# Fitting a minibinder to a DUF4595 protein

How can a small helical protein cover exposed aromatic rings while also satisfying the charged groups between them? That is the problem posed by this site on a DUF4595 domain-containing protein from Flavobacteriaceae, whose strands and loops mix oily, acidic and basic side chains.

Target sequence: MKALFIFLIVLSSLSVNSQELCGFGTYDFISNTIKGIDKFPYSKVKYVDKTKPIKNRVQYVINYDRFGRVITIDSKGNGYSNENLIEGCKELDKAIYTYSDSIIPKEVKIKEVNEYQGTQEEYSFMFHYNTHNKTKSIDYTDNKGEIFSTYNFEYDKKNQLKSIDKDFGYYYEWDNKSRIKKITIPRPFASNDEYNFTYVDNRLATITCFSRLKDNKEIIRFGGTDVFIYINDKLDKVEYTDIKTGNSSYRLYNYDNEDKVIITFYDEQGIYECHYECYY

Starting binder, 64 residues in four helices: GKIDFRDILKKLKDKSPEEFEKYVEENDDDDGILSKLYKIISPQYDSPDFDFFELRILLRRFFR

Modelled complex:
Amino acid sequence: MKALFIFLIVLSSLSVNSQELCGFGTYDFISNTIKGIDKFPYSKVKYVDKTKPIKNRVQYVINYDRFGRVITIDSKGNGYSNENLIEGCKELDKAIYTYSDSIIPKEVKIKEVNEYQGTQEEYSFMFHYNTHNKTKSIDYTDNKGEIFSTYNFEYDKKNQLKSIDKDFGYYYEWDNKSRIKKITIPRPFASNDEYNFTYVDNRLATITCFSRLKDNKEIIRFGGTDVFIYINDKLDKVEYTDIKTGNSSYRLYNYDNEDKVIITFYDEQGIYECHYECYY
Amino acid sequence: GKIDFRDILKKLKDKSPEEFEKYVEENDDDDGILSKLYKIISPQYDSPDFDFFELRILLRRFFR
């Protein structure tokens, strides 16, 4: 299952906060800070792989403050790593997020620790807001305050997010009900990822995704459709069908415990892959 | 001539893997900086999570 869909599950209030999906498709948790308008419902998320020995089953834990913003990511020995790490053993053991303000932060400081390598790194994001209190830009800075990169936010005539970093970043399209309709993400090596959202009965129904060469000539990495299935007004299942193979994988939502939601992922053979425990 | 980080972002936005490899061959310095960068970036081509946001983080770490 792609990390993008896992990230969307954690942010399960998709219908309202789509305008603040900066960092969509990454493990960067800046989007949670920008979402200070709507409260993130979970205080903690555990990622679990039950195929591992009992001591190693919990792959990482993410803790959130009362405003729904990430404060720690702890992967102890398993790394806060995914396929994005270039070489093995450079896994992130812990990340700590410190916010300058409890409601509308101007700075988020990130400290990343790799205990395996004995290294740490500090950097920050400096937020600048327009006269409507919407993010105008974010500066990616080092621990000395030197700006490495600036992400500029652009809004359409309806004051909805149109793009983040228009030269290299994300593009957003909205439907007539102010719900996210399409996200376009430029990728290195002259390609684009597209995510297209449809709705039925005011609920997210499908996400169709493609990775294509910039001119739409060829699907080059992935392509498929998530179908969102609801029972009793609760999300029950999401089924992903790969367009190239026609094979389906899926995830199931379990609400039996009052304190948490359990989301279990199954591969194309119907075999357990992993699950998330999302605590209120 | 040292390697310009912002120029690398433009090259990666506009160039296919083959075109970027040719750029590296034509412009790499005696220390092989572009070749080392290409070896780090090229395996990410197939990763659905590797975008320009992640690339900037990688480049900041590489060019420190």

The binding verdicts here come from scoring predicted structures, so neither structures nor outcomes are measured. Each trial mutates the baseline, the best binder so far, and is compared with it.

## Gln44→Glu/Asp49→His/Arg61→Leu

What happens when charges are rearranged across helix 3, helix 4 and the loop between them?

Result: Computed binding is about level, and the baseline stays. Glu44 loses contact with target Asn84, and Leu61 gives up salt bridges to target Glu112 and Glu121. In a shifted pose, His49 meets target Arg187 and Phe222, which may compensate.

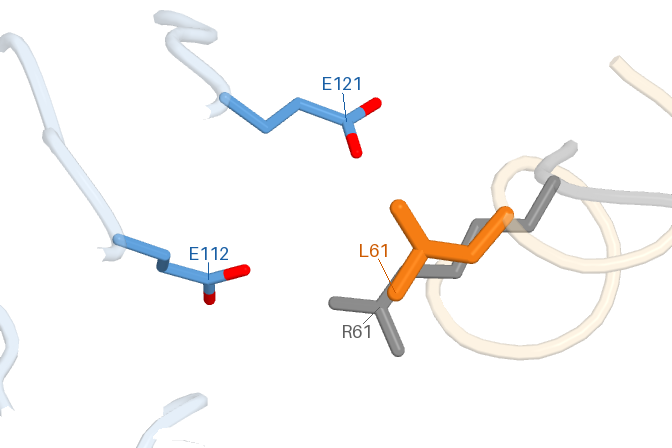
Arg61→Leu, with the old side chain gray, the new one orange, and target Glu112 and Glu121 blue. Throughout, dashed lines are the polar contacts of just the one model drawn; the description keeps to bonds found in a majority of the models.

## Ile40→Val/Ser47→Leu

How does a smaller side chain in helix 3 fare alongside an oilier loop?

Result: The variant is predicted to bind worse. Val40 rests against target Glu87 instead of Ile86, plausibly a poorer partner for a hydrocarbon. Position 47 keeps its backbone hydrogen bond to target Arg187.

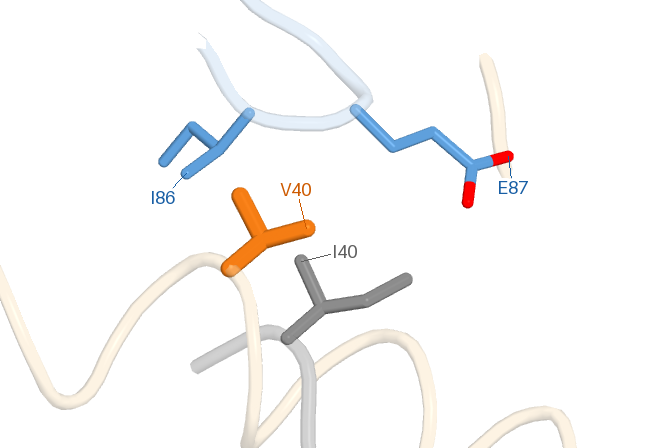
Ile40→Val with target Ile86 and Glu87.

## Ser16→Gly/Asp49→Gln/Phe52→Lys

What follows from two loop changes and a new positive charge in helix 4?

Result: Predicted affinity falls sharply, and no reliable pose emerges. In the baseline, Phe52 nestles among target Phe168, Pro186, Arg187 and Pro188, while the other two residues only graze the target. Burying a charge in that largely nonpolar spot is a likely cost.

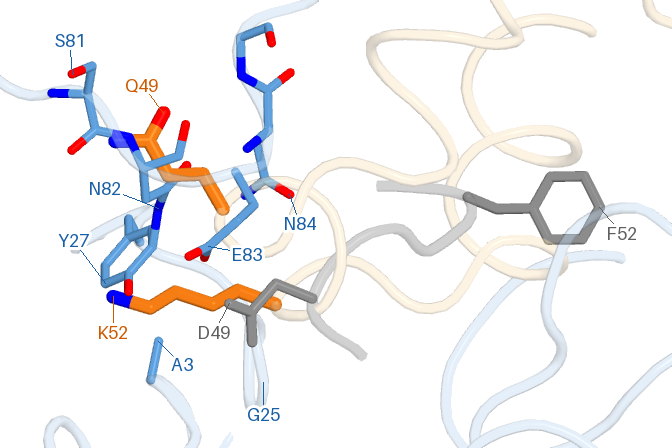
Phe52→Lys/Asp49→Gln laid onto the earlier pose, with target residues including Ala3, Tyr27 and Asn84.

## Arg6→Tyr/Pro17→Ala/Arg56→Lys

What does a ring in helix 1 do, together with smaller residues in helices 2 and 4?

Result: This design scores above the baseline and replaces it. Arg6 has no lasting contact, whereas Tyr6 lies against target Phe168. Ala17 still touches target Phe189. Lys56 retains target Phe168 and the Asp165 salt bridge, but loses Ser149 and Tyr151. The added aromatic contact may help, though no mutation is tested alone.

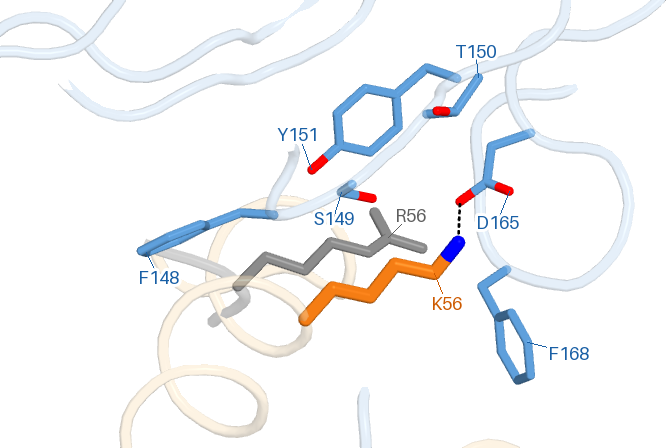
Arg56→Lys with target Ser149, Tyr151, Asp165 and Phe168.

## Leu9→Phe/Lys13→Phe

How does helix 1 respond to two new phenylalanines?

Result: Computed binding goes far down, and the binder cannot be placed with confidence. Both original residues touch target Phe168, but Lys13 also hydrogen-bonds to the backbone of target Asp167. A phenyl ring cannot do that, which may contribute to the loss.

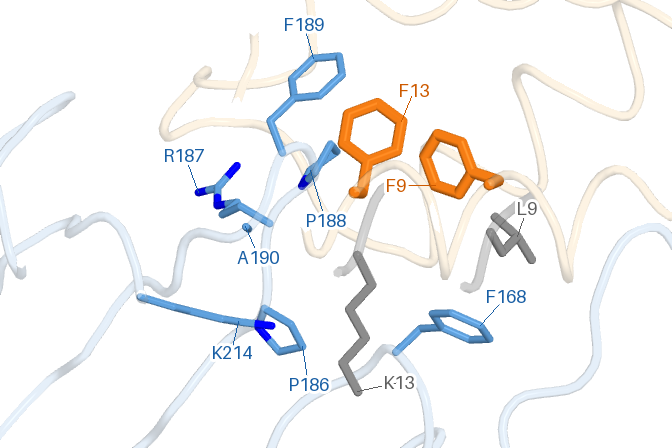
Leu9→Phe/Lys13→Phe overlaid on the earlier pose, with target Phe168, Phe189 and Lys214.

## Leu12→Pro/Tyr38→Glu

What comes of proline in helix 1 and an acid in helix 3?

Result: This is a far poorer predicted binder, with an uncertain pose. Leu12 and Tyr38 both cover target Phe189, and Leu12 also bonds to its backbone. Proline may distort the helix, and glutamate is an unlikely partner for a nonpolar ring.

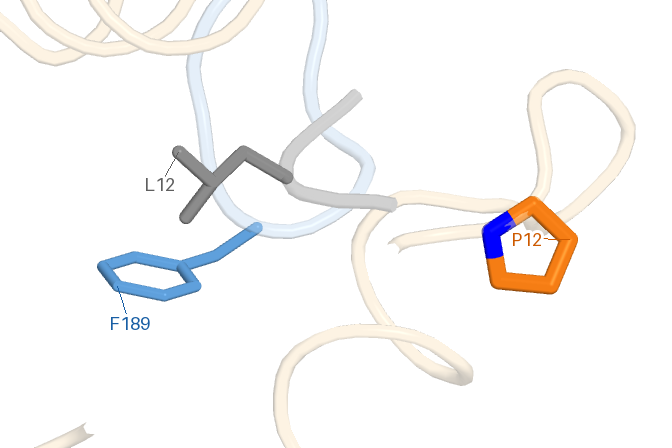
Leu12→Pro laid onto the earlier pose, with target Phe189.

## Phe52→Leu/Phe53→Trp/Ile57→Leu

Does it matter which hydrophobic shapes line helix 4?

Result: Predicted affinity falls. Leu52 keeps phenylalanine's partners, and Leu57 stays on target Tyr140. Trp53 leaves target Phe125 and gains contacts that include a hydrogen bond to Asp165. However, the pose moves and binder Lys13 slips off target Phe168, so local gains may cost fit elsewhere.

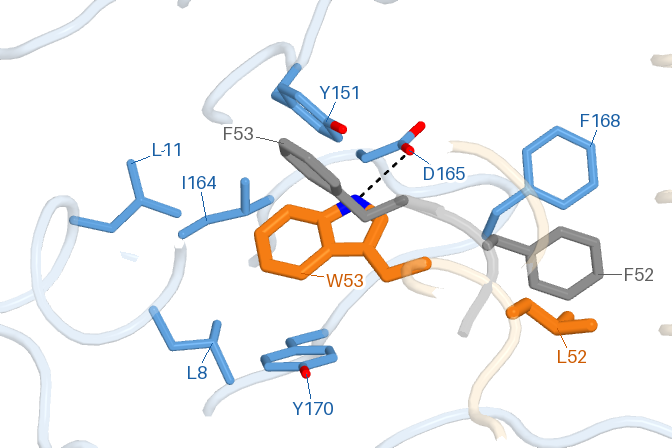
Phe52→Leu/Phe53→Trp with target Tyr151, Asp165, Phe168 and Tyr170.

## Ser16→Leu/Asp46→Tyr/Arg61→Met

What if two loop positions and one in helix 4 become more hydrophobic?

Result: The design scores far below the baseline and has no dependable pose. Methionine cannot keep Arg61's salt bridge to target Glu121, yet leucine is tolerated there in the first trial. Ser16 and Asp46 only brush the target, so the contacts leave this loss unexplained.

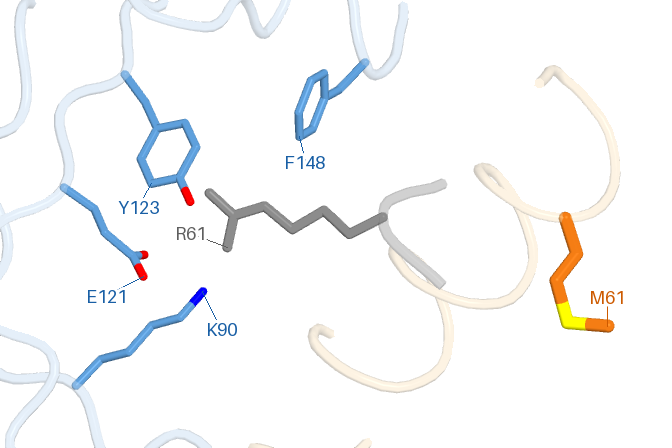
Arg61→Met overlaid on the earlier pose, with target Lys90, Glu121 and Tyr123.

## Lys10→Gln/Phe52→Ile

How does removing a helix 1 charge combine with a branched residue in helix 4?

Result: The pair is predicted to bind much worse. Ile52 reaches target Tyr170 but loses Arg187 and Pro188, and the shifted binder lifts Tyr6 off target Phe168. Lys10 has little contact to lose, making the missing ring the likelier cause.

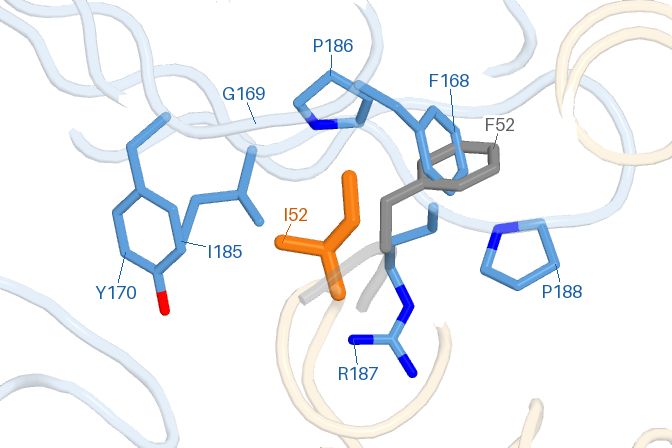
Phe52→Ile with target Phe168, Tyr170, Pro186, Arg187 and Pro188.

## Leu12→Phe/Ser47→Asn/Ile57→Val

What is the effect of more bulk in helix 1, less in helix 4, and a loop amide?

Result: Predicted affinity falls steeply. Phe12 still meets target Phe189, Val57 still meets target Tyr140, and Asn47's backbone bonds to target Arg187. The pose changes, but these contacts offer no clear explanation.

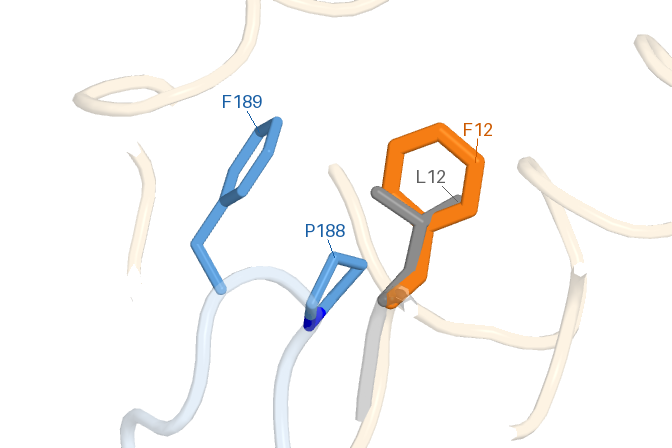
Leu12→Phe with target Pro188 and Phe189.

## Asp14→Val/Phe50→Asp

What happens when helix 1 loses an acid and the loop before helix 4 gains one?

Result: Computed binding goes down greatly, leaving no trustworthy pose. Asp14 only skims target Ala190 and Lys214, and Phe50 holds target Arg187 through its backbone. Its ring may help shape the loop for that bond, though either mutation could be responsible.

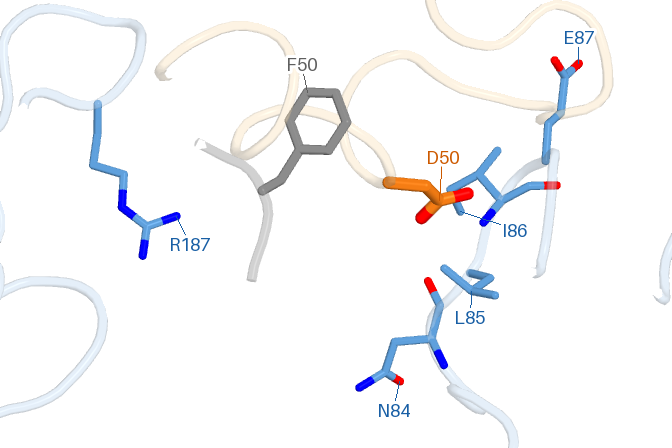
Phe50→Asp laid onto the earlier pose, with target Ile86, Glu87 and Arg187.

## Leu9→Ile/Ala17→Phe/Asp49→Ser

How do altered branching in helix 1, a ring in helix 2 and a loop serine fare?

Result: They make a much poorer predicted binder. Ile9 stays on target Phe168, Phe17 stays on target Phe189, and Ser49 remains peripheral. But the binder shifts, losing backbone bonds from its residues 12, 13 and 15 to target Phe189 and Ala190. Bulk at 17 may wedge the backbones apart.

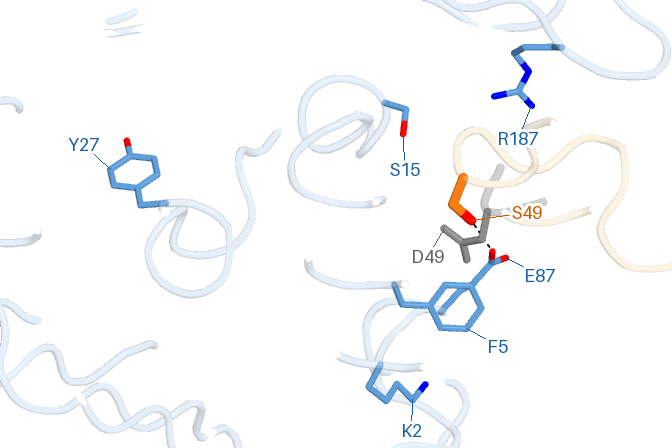
Asp49→Ser with target residues including Lys2, Phe5 and Arg187.

## Asp49→Gln/Phe50→Tyr

What do an amide and a phenol do in the loop before helix 4?

Result: Predicted affinity is essentially unchanged, so neither is kept. Tyr50 preserves the backbone bond to target Arg187, and Gln49 gains bonds to target Arg187 and Arg221. As the pose shifts, binder Tyr45 and Pro48 lose hydrogen bonds, perhaps cancelling the gain. Tolerance of Gln49 here suggests it is not behind the third trial's loss.

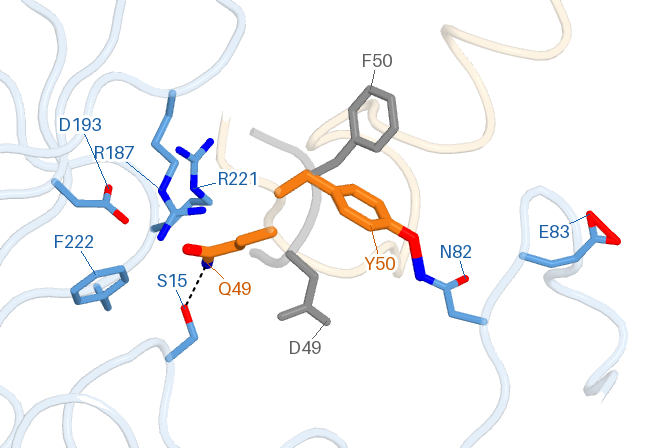
Asp49→Gln/Phe50→Tyr with target Arg187, Arg221 and Phe222.

## Leu9→Phe/Pro43→Ala/Glu54→Asn

How does Phe9 behave when accompanied by changes in helices 3 and 4?

Result: The variant scores about level with the baseline, which stands. Phe9 takes over leucine's contact with target Phe168, while positions 43 and 54 have no stable partner before or after. This points to Phe13, or the two rings together, as the earlier problem in helix 1.

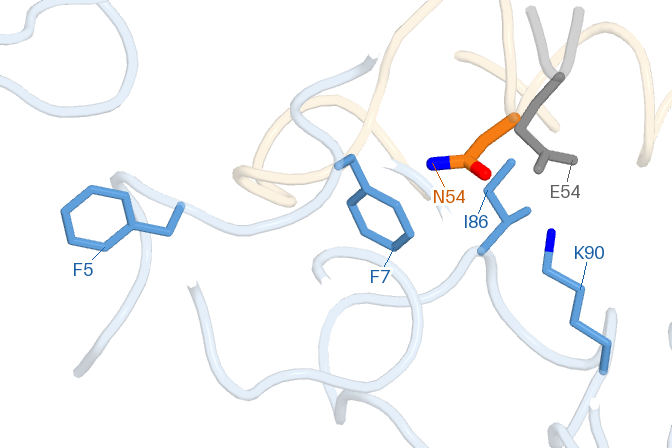
Glu54→Asn with target Phe5, Phe7, Ile86 and Lys90.

## Pro48→Val/Asp49→Tyr

What if the loop before helix 4 gives up its proline and an acid?

Result: Computed binding hardly moves, and the baseline is retained. Like proline, Val48 touches target Phe222 and bonds through its backbone to target Arg187. Tyr49 stays at the fringe, so the loop's role seems preserved.

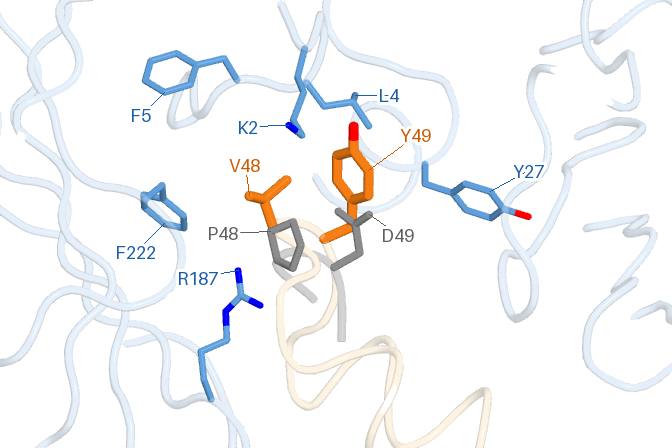
Pro48→Val/Asp49→Tyr with target Arg187 and Phe222.

## Phe52→Ile/Arg60→Trp

What follows when helix 4 loses one aromatic residue and gains another?

Result: The design is predicted to bind far worse. Ile52 touches only target Phe168 and Gly169, abandoning Pro186 through Pro188. Trp60 spreads over target Tyr140, Asp142 and Phe148 but lacks arginine's bond to the Phe148 backbone. A second large loss with Ile52 suggests that shape matters there.

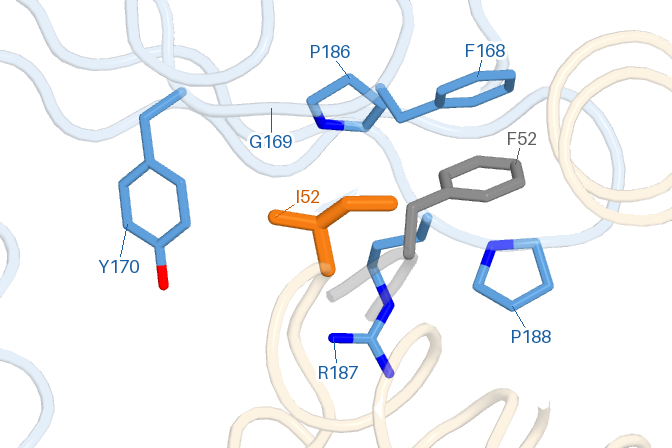
Phe52→Ile with target Phe168, Gly169, Pro186 and Pro188.

## Tyr45→Ala/Ser47→Lys

How does trimming a ring from helix 3 combine with a lysine in the next loop?

Result: Predicted affinity rises, and both mutations are kept. Ala45 retains tyrosine's contacts with target Phe189 and Arg221, and the backbones of Ala45 and Lys47 now bond to target Arg187. Binder Asp46 gains a salt bridge to target Arg221. The loop may settle more snugly, though the mutations' effects cannot be separated.

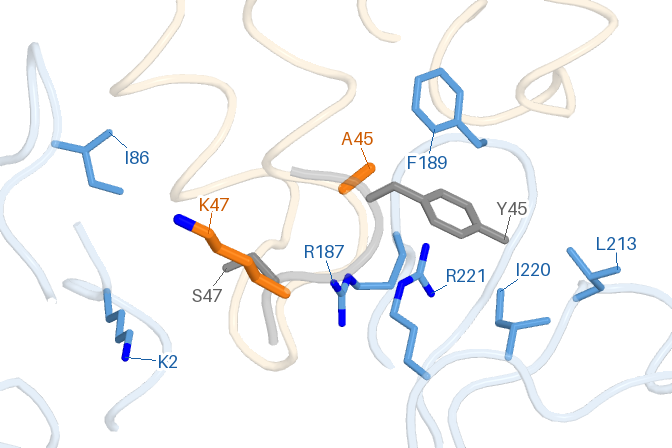
Tyr45→Ala/Ser47→Lys with target Arg187, Phe189 and Arg221.

## What this target wants

The best design carries Arg6→Tyr/Pro17→Ala/Tyr45→Ala/Ser47→Lys/Arg56→Lys. It is predicted to bind far better than the start, with a confidently modelled interface.

Final sequence: GKIDFYDILKKLKDKSAEEFEKYVEENDDDDGILSKLYKIISPQADKPDFDFFELKILLRRFFR

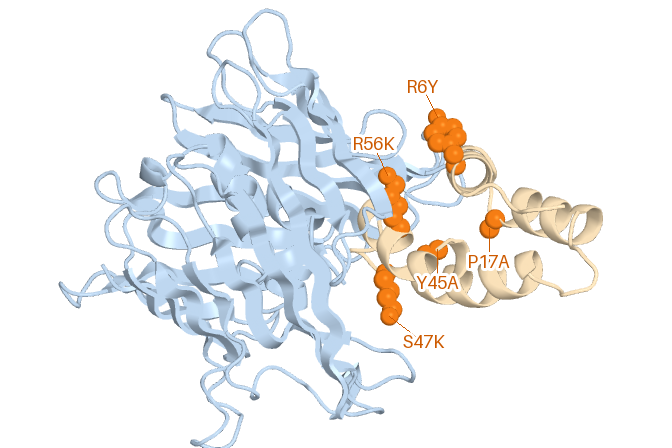
The final complex, with the target pale blue, the binder pale orange and the mutated side chains as orange spheres.

The predictions favor nonpolar cover for two target rings, although grouped mutations make each preference an inference. Target Phe168 is met by binder Phe52, Tyr6, leucine or phenylalanine at 9, and Lys13, whose amine also supplies a hydrogen bond. Target Phe189 is surrounded by binder Leu12, Phe20, Tyr38 and Ile41, with small residues at 17 and 45.

Around these patches, the models favor complementary polar groups: binder Asp14, Asp46, Lys56 and Arg60 pair with target Lys214, Arg221, Asp165 and Glu121, respectively. The binder's 45–50 segment holds target Arg187 through its backbone, tolerating variety at 48 and 49 while apparently preferring an aromatic residue at 50.

The predictions argue most consistently against replacing binder Phe52, even with another hydrophobic residue such as leucine or isoleucine. They also discourage proline at 12, rings at 12, 13 or 17, and an acid at 50.